# Editing a nanobody against an actinomycete single-strand binding protein

The target was the single-strand binding protein from Actinomycetes: MTIPTQMSLTGFIATAPQLTFGQNGVARLHTRVGVDQYRQETDGGWTKLDPTFHDLVMFHTRAERAYGRFQVGDQIIASGYVHEFERTRNGASEMREQFVAKRMGHDPDRTKYEIHRRQPDHTPEPPGPGATPPTLHAV

The starting nanobody, numbered sequentially along its chain, was: EVQLVESGGGLVQPGGSLTLSCAASGFTIRGILMAWYRQAPGKKRELVAFILTPSNIQYMDSVKGRFTISRDNAKNSVYLQMNSLRAEDTAVYYCAALDVEEGDRSWGQGTLVTVSS

Co-folded model of the target and the binder:
């Protein structure tokens, strides 16, 4: 049994995410993601290089949710795959790539955040005779 | 016209401190990835630090803990506080604005920092 995996991209949101909708109504989120780069030196040390920037896209409902949850500067981890495509620019064809994120989250190693955990649905109403649901509140 | 003007360079003794300033004009720095680079004689220009937001800051290893990059969007300015300076910090320091869409950089003219007895 092989562990199912996807590619990952770790970096930061470098441009304000843009949300658009196609002719079929499918949402598409686009941003540029910056990725830190390093070079290993012959003496075993590391030299920090300029970050590189890459297209990241998301589709469908998760793109709409991400649009409200990510902004410039956020440190992120994304799971998905690289999509290569051909684009004509200034009359010349060139190969481009974009990271198609199926999941995206804030990187907890680089960002502090709070998790708002979903509570069970709890509608207060007067109990009928003999009905006492168990309820426990944290103090 | 887009311009970046560095100031604050000079001669300082080892262990000393300097504050570099970069004033931008012709564009607003808000939302723009800003950076400091340096170039010592005979060496390649190298990234020192960059800042996108106050919580998105990175430094080269050799300056971490000694240098602090900051920005003041209201003054359209970026700063580099340099403490515990060493001889190897001697370089021309450049402010840059990075165009993350096209990969181009807008450069200042540079300010010389010399760390010497």
């Amino acid at each position: 049994m092989t562990i199912p995996t996807q590619m990952s991209l770790t970096g930061f949101i470098a441009t304000a995410p843009q949300l658009t909708f196609g002719q079929n109504g499918v949402a598409r989120l686009h941003t540029r993601v910056g990725v830190d780069q390093y070079r290993q030196e012959t003496d075993g040390g590391w030299t920090k290089l300029d970050p590189t920037f890459h297209d990241l896209v998301m589709f469908h409902t998760r793109a709409e949710r991400a649009y409200g949850r990510f902004q410039v500067g956020d440190q992120i981890i994304a799971s998905g795959y690289v999509h290569e495509f051909e684009r004509t620019r200034n009359g010349a064809s060139e190969m481009r790539e974009q990271f198609v994120a199926k999941r995206m989250g804030h990187d907890p190693d680089r960002t502090k955040y709070e998790i708002h955990r979903r509570q069970p649905d709890h509608t207060p109403e007067p109990p009928g005779p003999g009905a006492t649901p168990p309820t426990l509140h944290a103090v | 016209e887009v311009q970046l003007v560095e100031s604050g360079g000079g001669l300082v003794q080892p262990g000393g401190s300097l504050t570099l300033s970069c004033a931008a004009s012709g564009f607003t720095i808000r939302g723009i990835l800003m950076a400091w680079y340096r170039q010592a004689p005979g060496k390649k220009r190298e990234l020192v630090a960059f800042i996108l937001t106050p919580s998105n800051i990175q430094y080269m290893d050799s300056v971490k803990g000694r240098f602090t990059i900051s920005r003041d969007n209201a003054k359209n300015s970026v700063y580099l506080q340099m403490n515990s300076l060493r001889a190897e910090d001697t370089a021309v320091y450049y402010c840059a604005a990075l165009d993350v869409e096209e990969g181009d950089r807008s450069w200042g003219q540079g300010t010389l920092v010399t760390v010497s007895s």

All structures and effects on binding were computed predictions rather than measurements.

1. The binder was altered by Q58A and V100F, and its predicted grip loosened greatly. In CDR2, Q58 had hydrogen-bonded to target D36 and K48. In CDR3, V100 had rested against target A14 and F53, its backbone bonded to target R32. Alanine cannot make those side-chain bonds and phenylalanine may have been too bulky, but the mutant could not be placed reliably and neither edit was isolated.

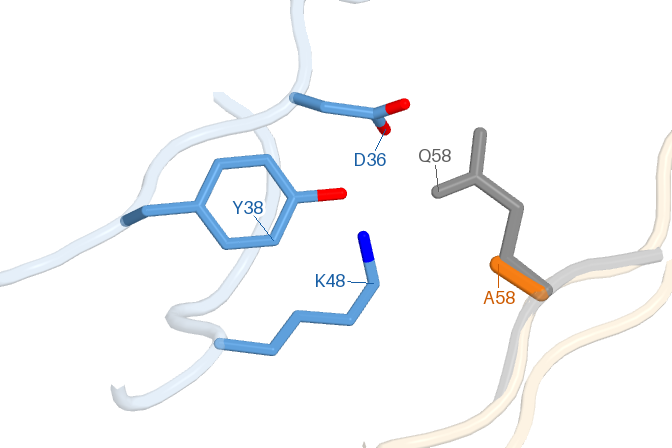
Q58A laid onto the earlier design's pose, with the old side chain gray, the new one orange and target D36, Y38 and K48 blue. The close-ups each come from a single predicted structure, whose polar contacts are dashed; some don't hold up in repeat predictions, and the text doesn't count them.

2. With T53E and Y59R in CDR2, predicted binding worsened. Binder T53 had only grazed target V72 and G73, and Y59 target K48. No dependable pose emerged, though an acid near a nonpolar patch and an arginine near a lysine could both have been unfavorable.

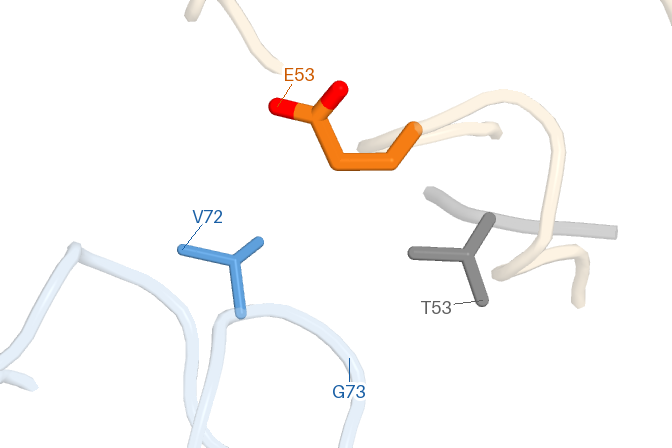
T53E with target V72 and G73.

3. For the L52S and T53L mutant, modelled binding deteriorated sharply. Binder L52 had nestled against target F12 and V72, with T53 at the edge of this hydrophobic patch. The mutant's position was uncertain. A small, polar serine would probably cover the patch poorly, although T53L may also have contributed.

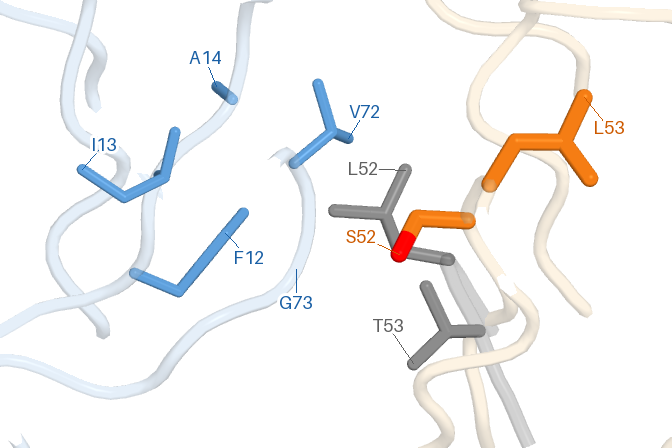
L52S and T53L with target F12, I13, A14, V72 and G73.

4. The L52I and N56S mutant was predicted to underperform the working design. Isoleucine still met target F12 but lost V72. Binder N56 had touched target F12 and G73 and hydrogen-bonded to the G73 backbone, whereas serine merely lay against G73. Binder Q58 also lost its bond to target D36. Even conservative edits thinned the contacts, suggesting that side-chain shape and reach mattered here.

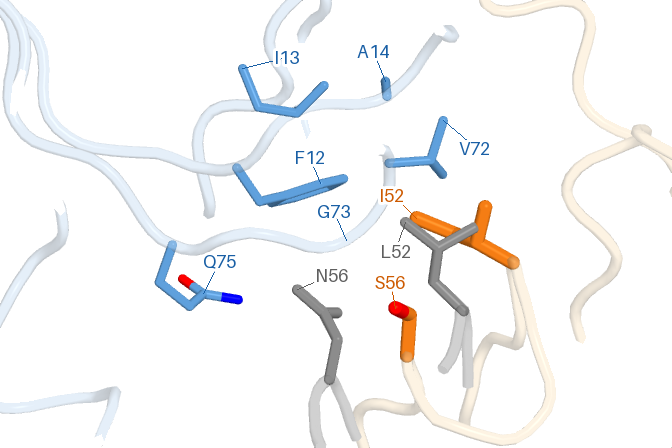
L52I and N56S with target F12, I13, A14, V72, G73 and Q75.

5. Together, V100W and E101Q greatly reduced predicted affinity. Binder V100 had sat against target A14 and F53, and E101 against target R32, but the mutant had no trustworthy pose for comparison. Tryptophan may have crowded the site, and glutamine removed a negative charge beside the target arginine.

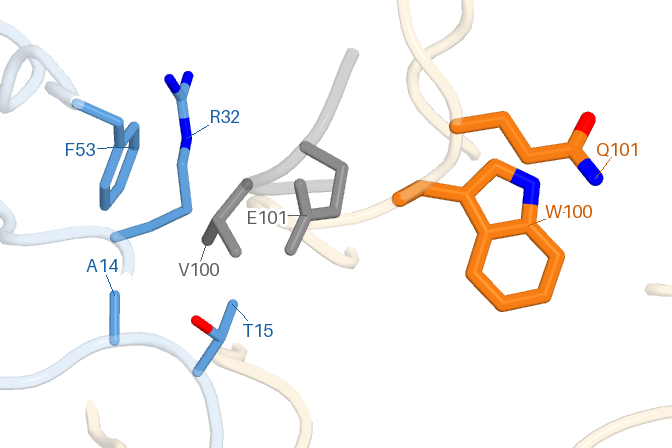
V100W and E101Q laid onto the earlier design's pose, with target A14, T15, R32 and F53.

6. The edits L52S and V100M greatly loosened the binder's predicted grip. They altered two hydrophobic contacts at once, one with target F12 and V72 and the other with target A14 and F53. Without a reliable model of the complex, the loss could not be divided between them.

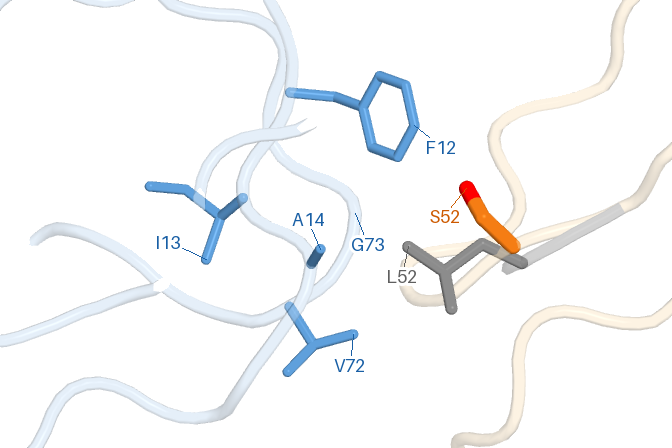
L52S laid onto the earlier design's pose, with target F12, I13, A14, V72 and G73.

7. With Q58S and G103D, predicted binding improved greatly. Serine gave up the hydrogen bond to target D36 but kept that to K48, which now also lay against binder F50 and M60. In CDR3, D103 brushed target F53 where glycine had made no steady contact, and E101 moved from target R32 to T15. The shorter serine may have let the target lysine settle against the binder, but neither edit was tested alone. Both entered the working design.

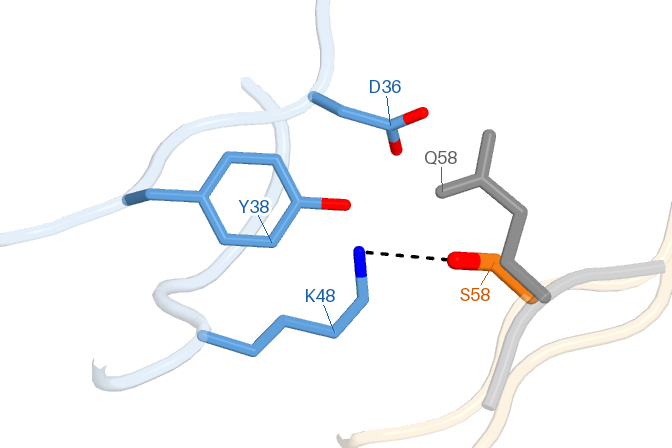
Q58S with target D36, Y38 and K48.

8. For the Y59F and L98R mutant, predicted binding persisted about unchanged. Binder position 59 still only skimmed target K48. In CDR3, arginine kept leucine's contact with target F53 and added a hydrogen bond to the backbone of target P51, while binder M60 parted from K48. Gain and loss may have cancelled, and the pair was not retained.

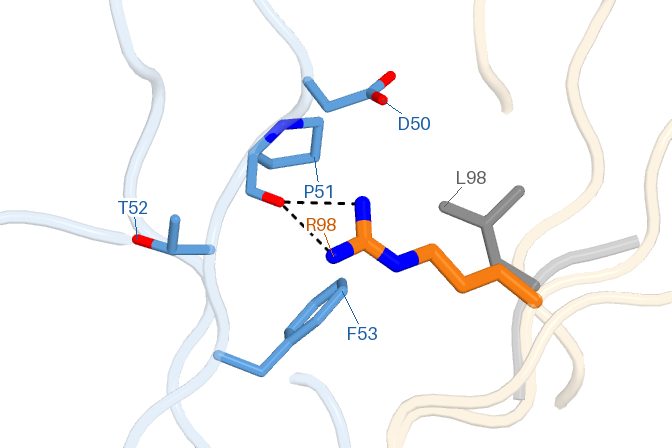
L98R with target D50, P51, T52 and F53.

9. The V100M and D103V mutant fell far below the working design in predicted binding. Methionine preserved the contacts with target A14, F53 and R32, but V103 lacked aspartate's light touch on F53. The pose shifted, separating binder M60 from target K48 and binder E101 from target T15. Either the longer side chain or the lost charge could have displaced the binder.

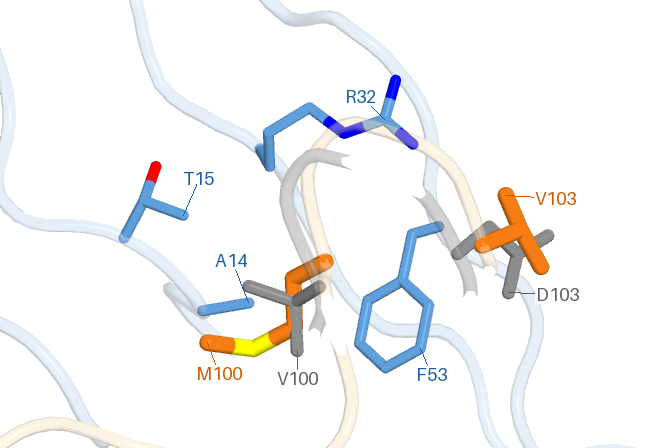
V100M and D103V with target A14, T15, R32 and F53.

10. The combination of L98Q and V100P reduced predicted affinity. Glutamine still lay against target F53, and proline reproduced valine's contacts with target A14, F53 and R32. Binder D103 gained a salt bridge to target R32, while binder M60 lost target K48. These contacts did not clearly explain the decline.

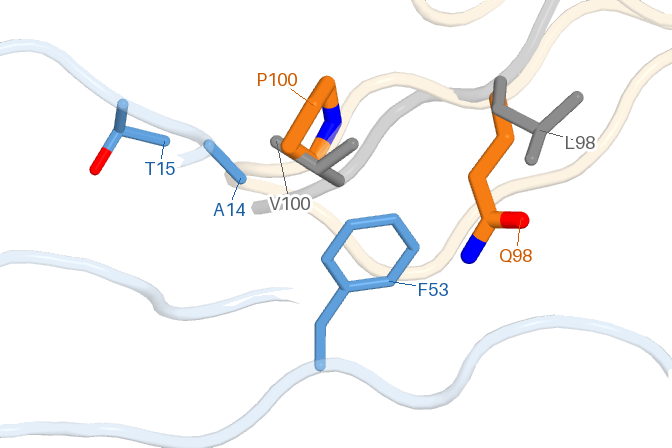
V100P and L98Q with target A14, T15 and F53.

11. The binder was given L52K and N56P, and its modelled grip weakened severely. No credible pose was found. Lysine brought a charge to the position that had covered target F12 and V72, while proline removed the amide that had bonded to target G73 and may have distorted CDR2.

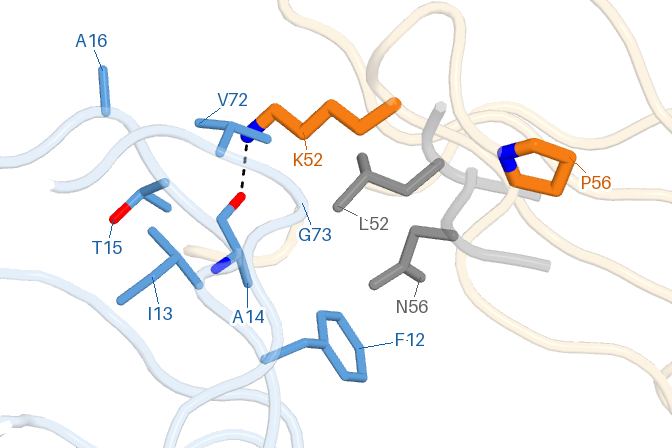
L52K and N56P with target F12, I13, A14, T15, A16, V72 and G73.

12. With L33I in CDR1 and E102W in CDR3, computed binding worsened. Isoleucine touched target F12 and F53 just as leucine had. Tryptophan lay against target R87 and R89, replacing glutamate's salt bridge to R89. Losing that charge pair was a plausible cost, although a poorer fit of the isoleucine could not be excluded.

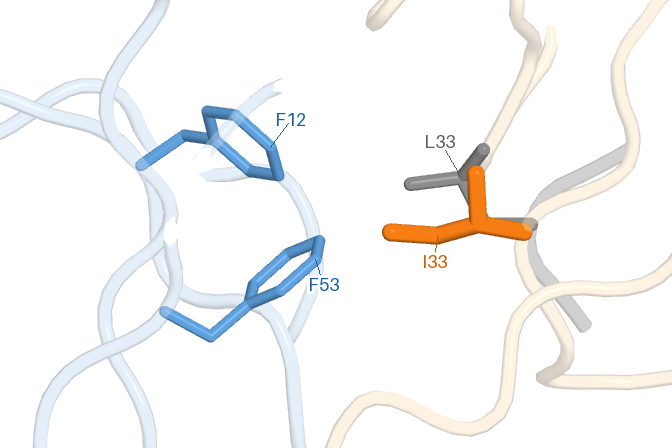
L33I with target F12 and F53.

13. For the S58T and Y59N mutant, binding was predicted to deteriorate. Threonine touched target K48 without serine's hydrogen bond, and binder M60 lost contact with the same lysine. Position 59 remained peripheral. Threonine's extra methyl group may have disturbed the arrangement around K48, though Y59N could have acted indirectly.

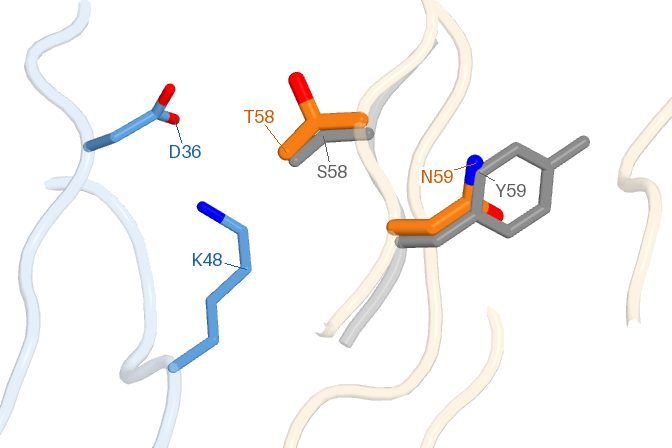
S58T and Y59N with target D36 and K48.

14. The V100P and E101T mutant roughly matched the working design in predicted binding. Proline kept valine's contacts and also reached target T15, where E101 had rested, while threonine only grazed target T15 and R32. Binder L98 gained contact with target P51, and binder E102 lost its salt bridge to target R89. These exchanges apparently balanced, and the working design stood.

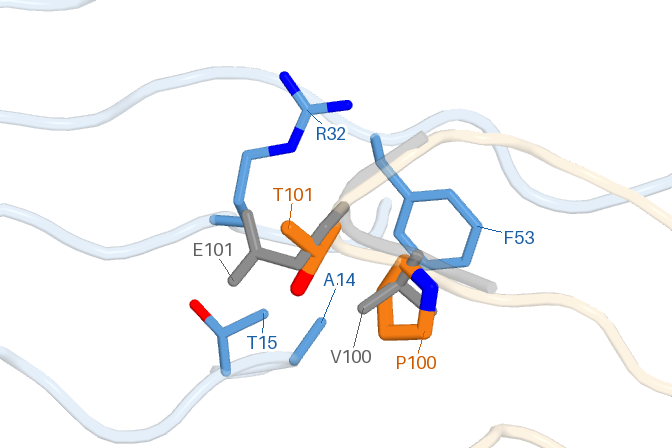
V100P and E101T with target A14, T15, R32 and F53.

15. Pairing L98R with V100P enhanced predicted affinity. Arginine again bonded to the backbone of target P51 while lying against F53, and proline maintained the contacts with target A14, F53 and R32. Binder L52 gained target A14, although binder M60 lost target K48. This mutant differed from mutant 10 only at position 98, so arginine was preferable to glutamine there, perhaps because it could reach the target backbone. Both edits were carried forward.

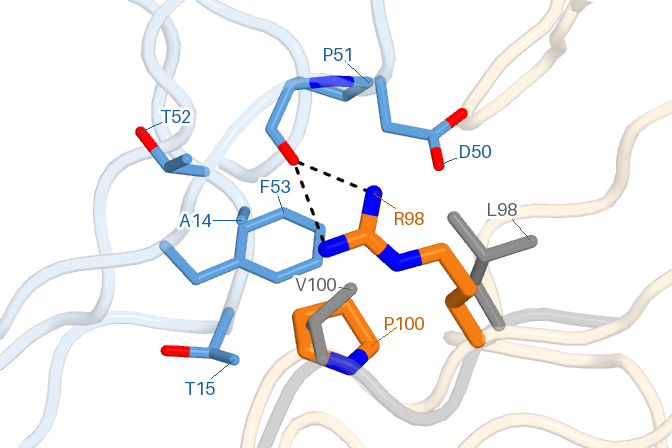
V100P and L98R with target A14, T15, D50, P51, T52 and F53.

16. The binder was altered by I57T in CDR2 and D104T in CDR3, and its predicted grip tightened. Neither position made steady contact with the target before or after, so the contacts offered no explanation. An effect on loop conformation was possible. Both edits were kept.

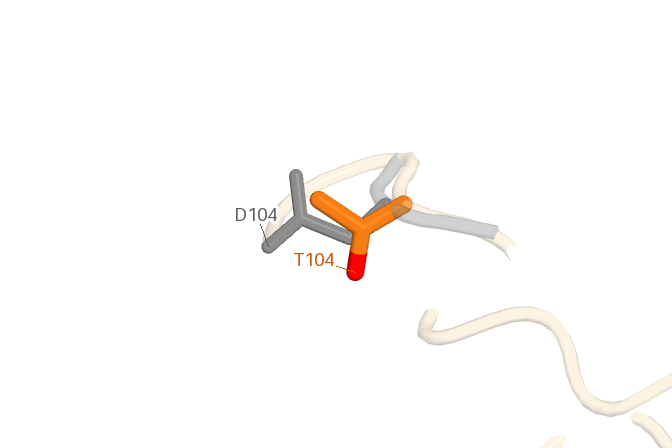
D104T, with no target residue close enough to be drawn.

Mutant 16 was the best design overall, carrying I57T, Q58S, L98R, V100P, G103D and D104T. Its interface was modelled with confidence, and its predicted binding was far better than that of the starting nanobody.

Its sequence was: EVQLVESGGGLVQPGGSLTLSCAASGFTIRGILMAWYRQAPGKKRELVAFILTPSNTSYMDSVKGRFTISRDNAKNSVYLQMNSLRAEDTAVYYCAARDPEEDTRSWGQGTLVTVSS

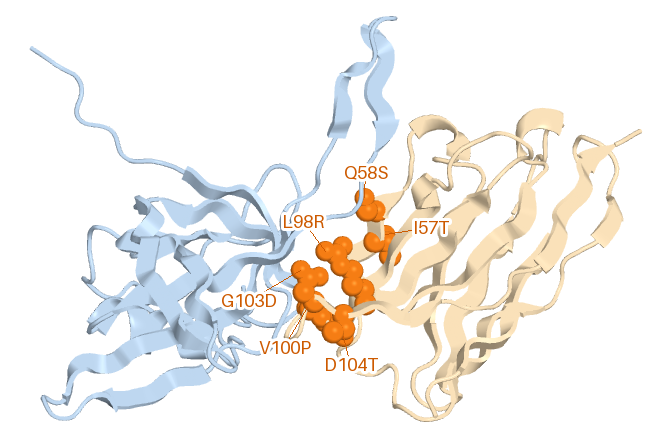
The whole final complex, with the target pale blue, the binder pale orange and side chains that differ from the start as orange spheres.

The predictions favored a binder that covered target F12, A14, F53 and V72 with nonpolar side chains, supplied by L33, F50, L52 and a compact valine or proline at position 100. Polar contacts surrounded this core. Binder N56 and R98 bonded to the target backbone at G73 and P51 respectively, binder Y37 and R105 engaged target D50, and the small hydroxyl side chain of binder S58 bonded to target K48. The predicted gains came in pairs: S58 with D103, R98 with P100, and T57 with T104.

The predictions disfavored mutants that replaced binder L52 or N56, put phenylalanine, tryptophan or methionine at position 100, or removed the hydrogen bond from position 58 to target K48. Because every mutant carried two edits, these cautions were best supported where they recurred with different partners, which argued most strongly for keeping leucine at binder position 52 and avoiding bulk at position 100.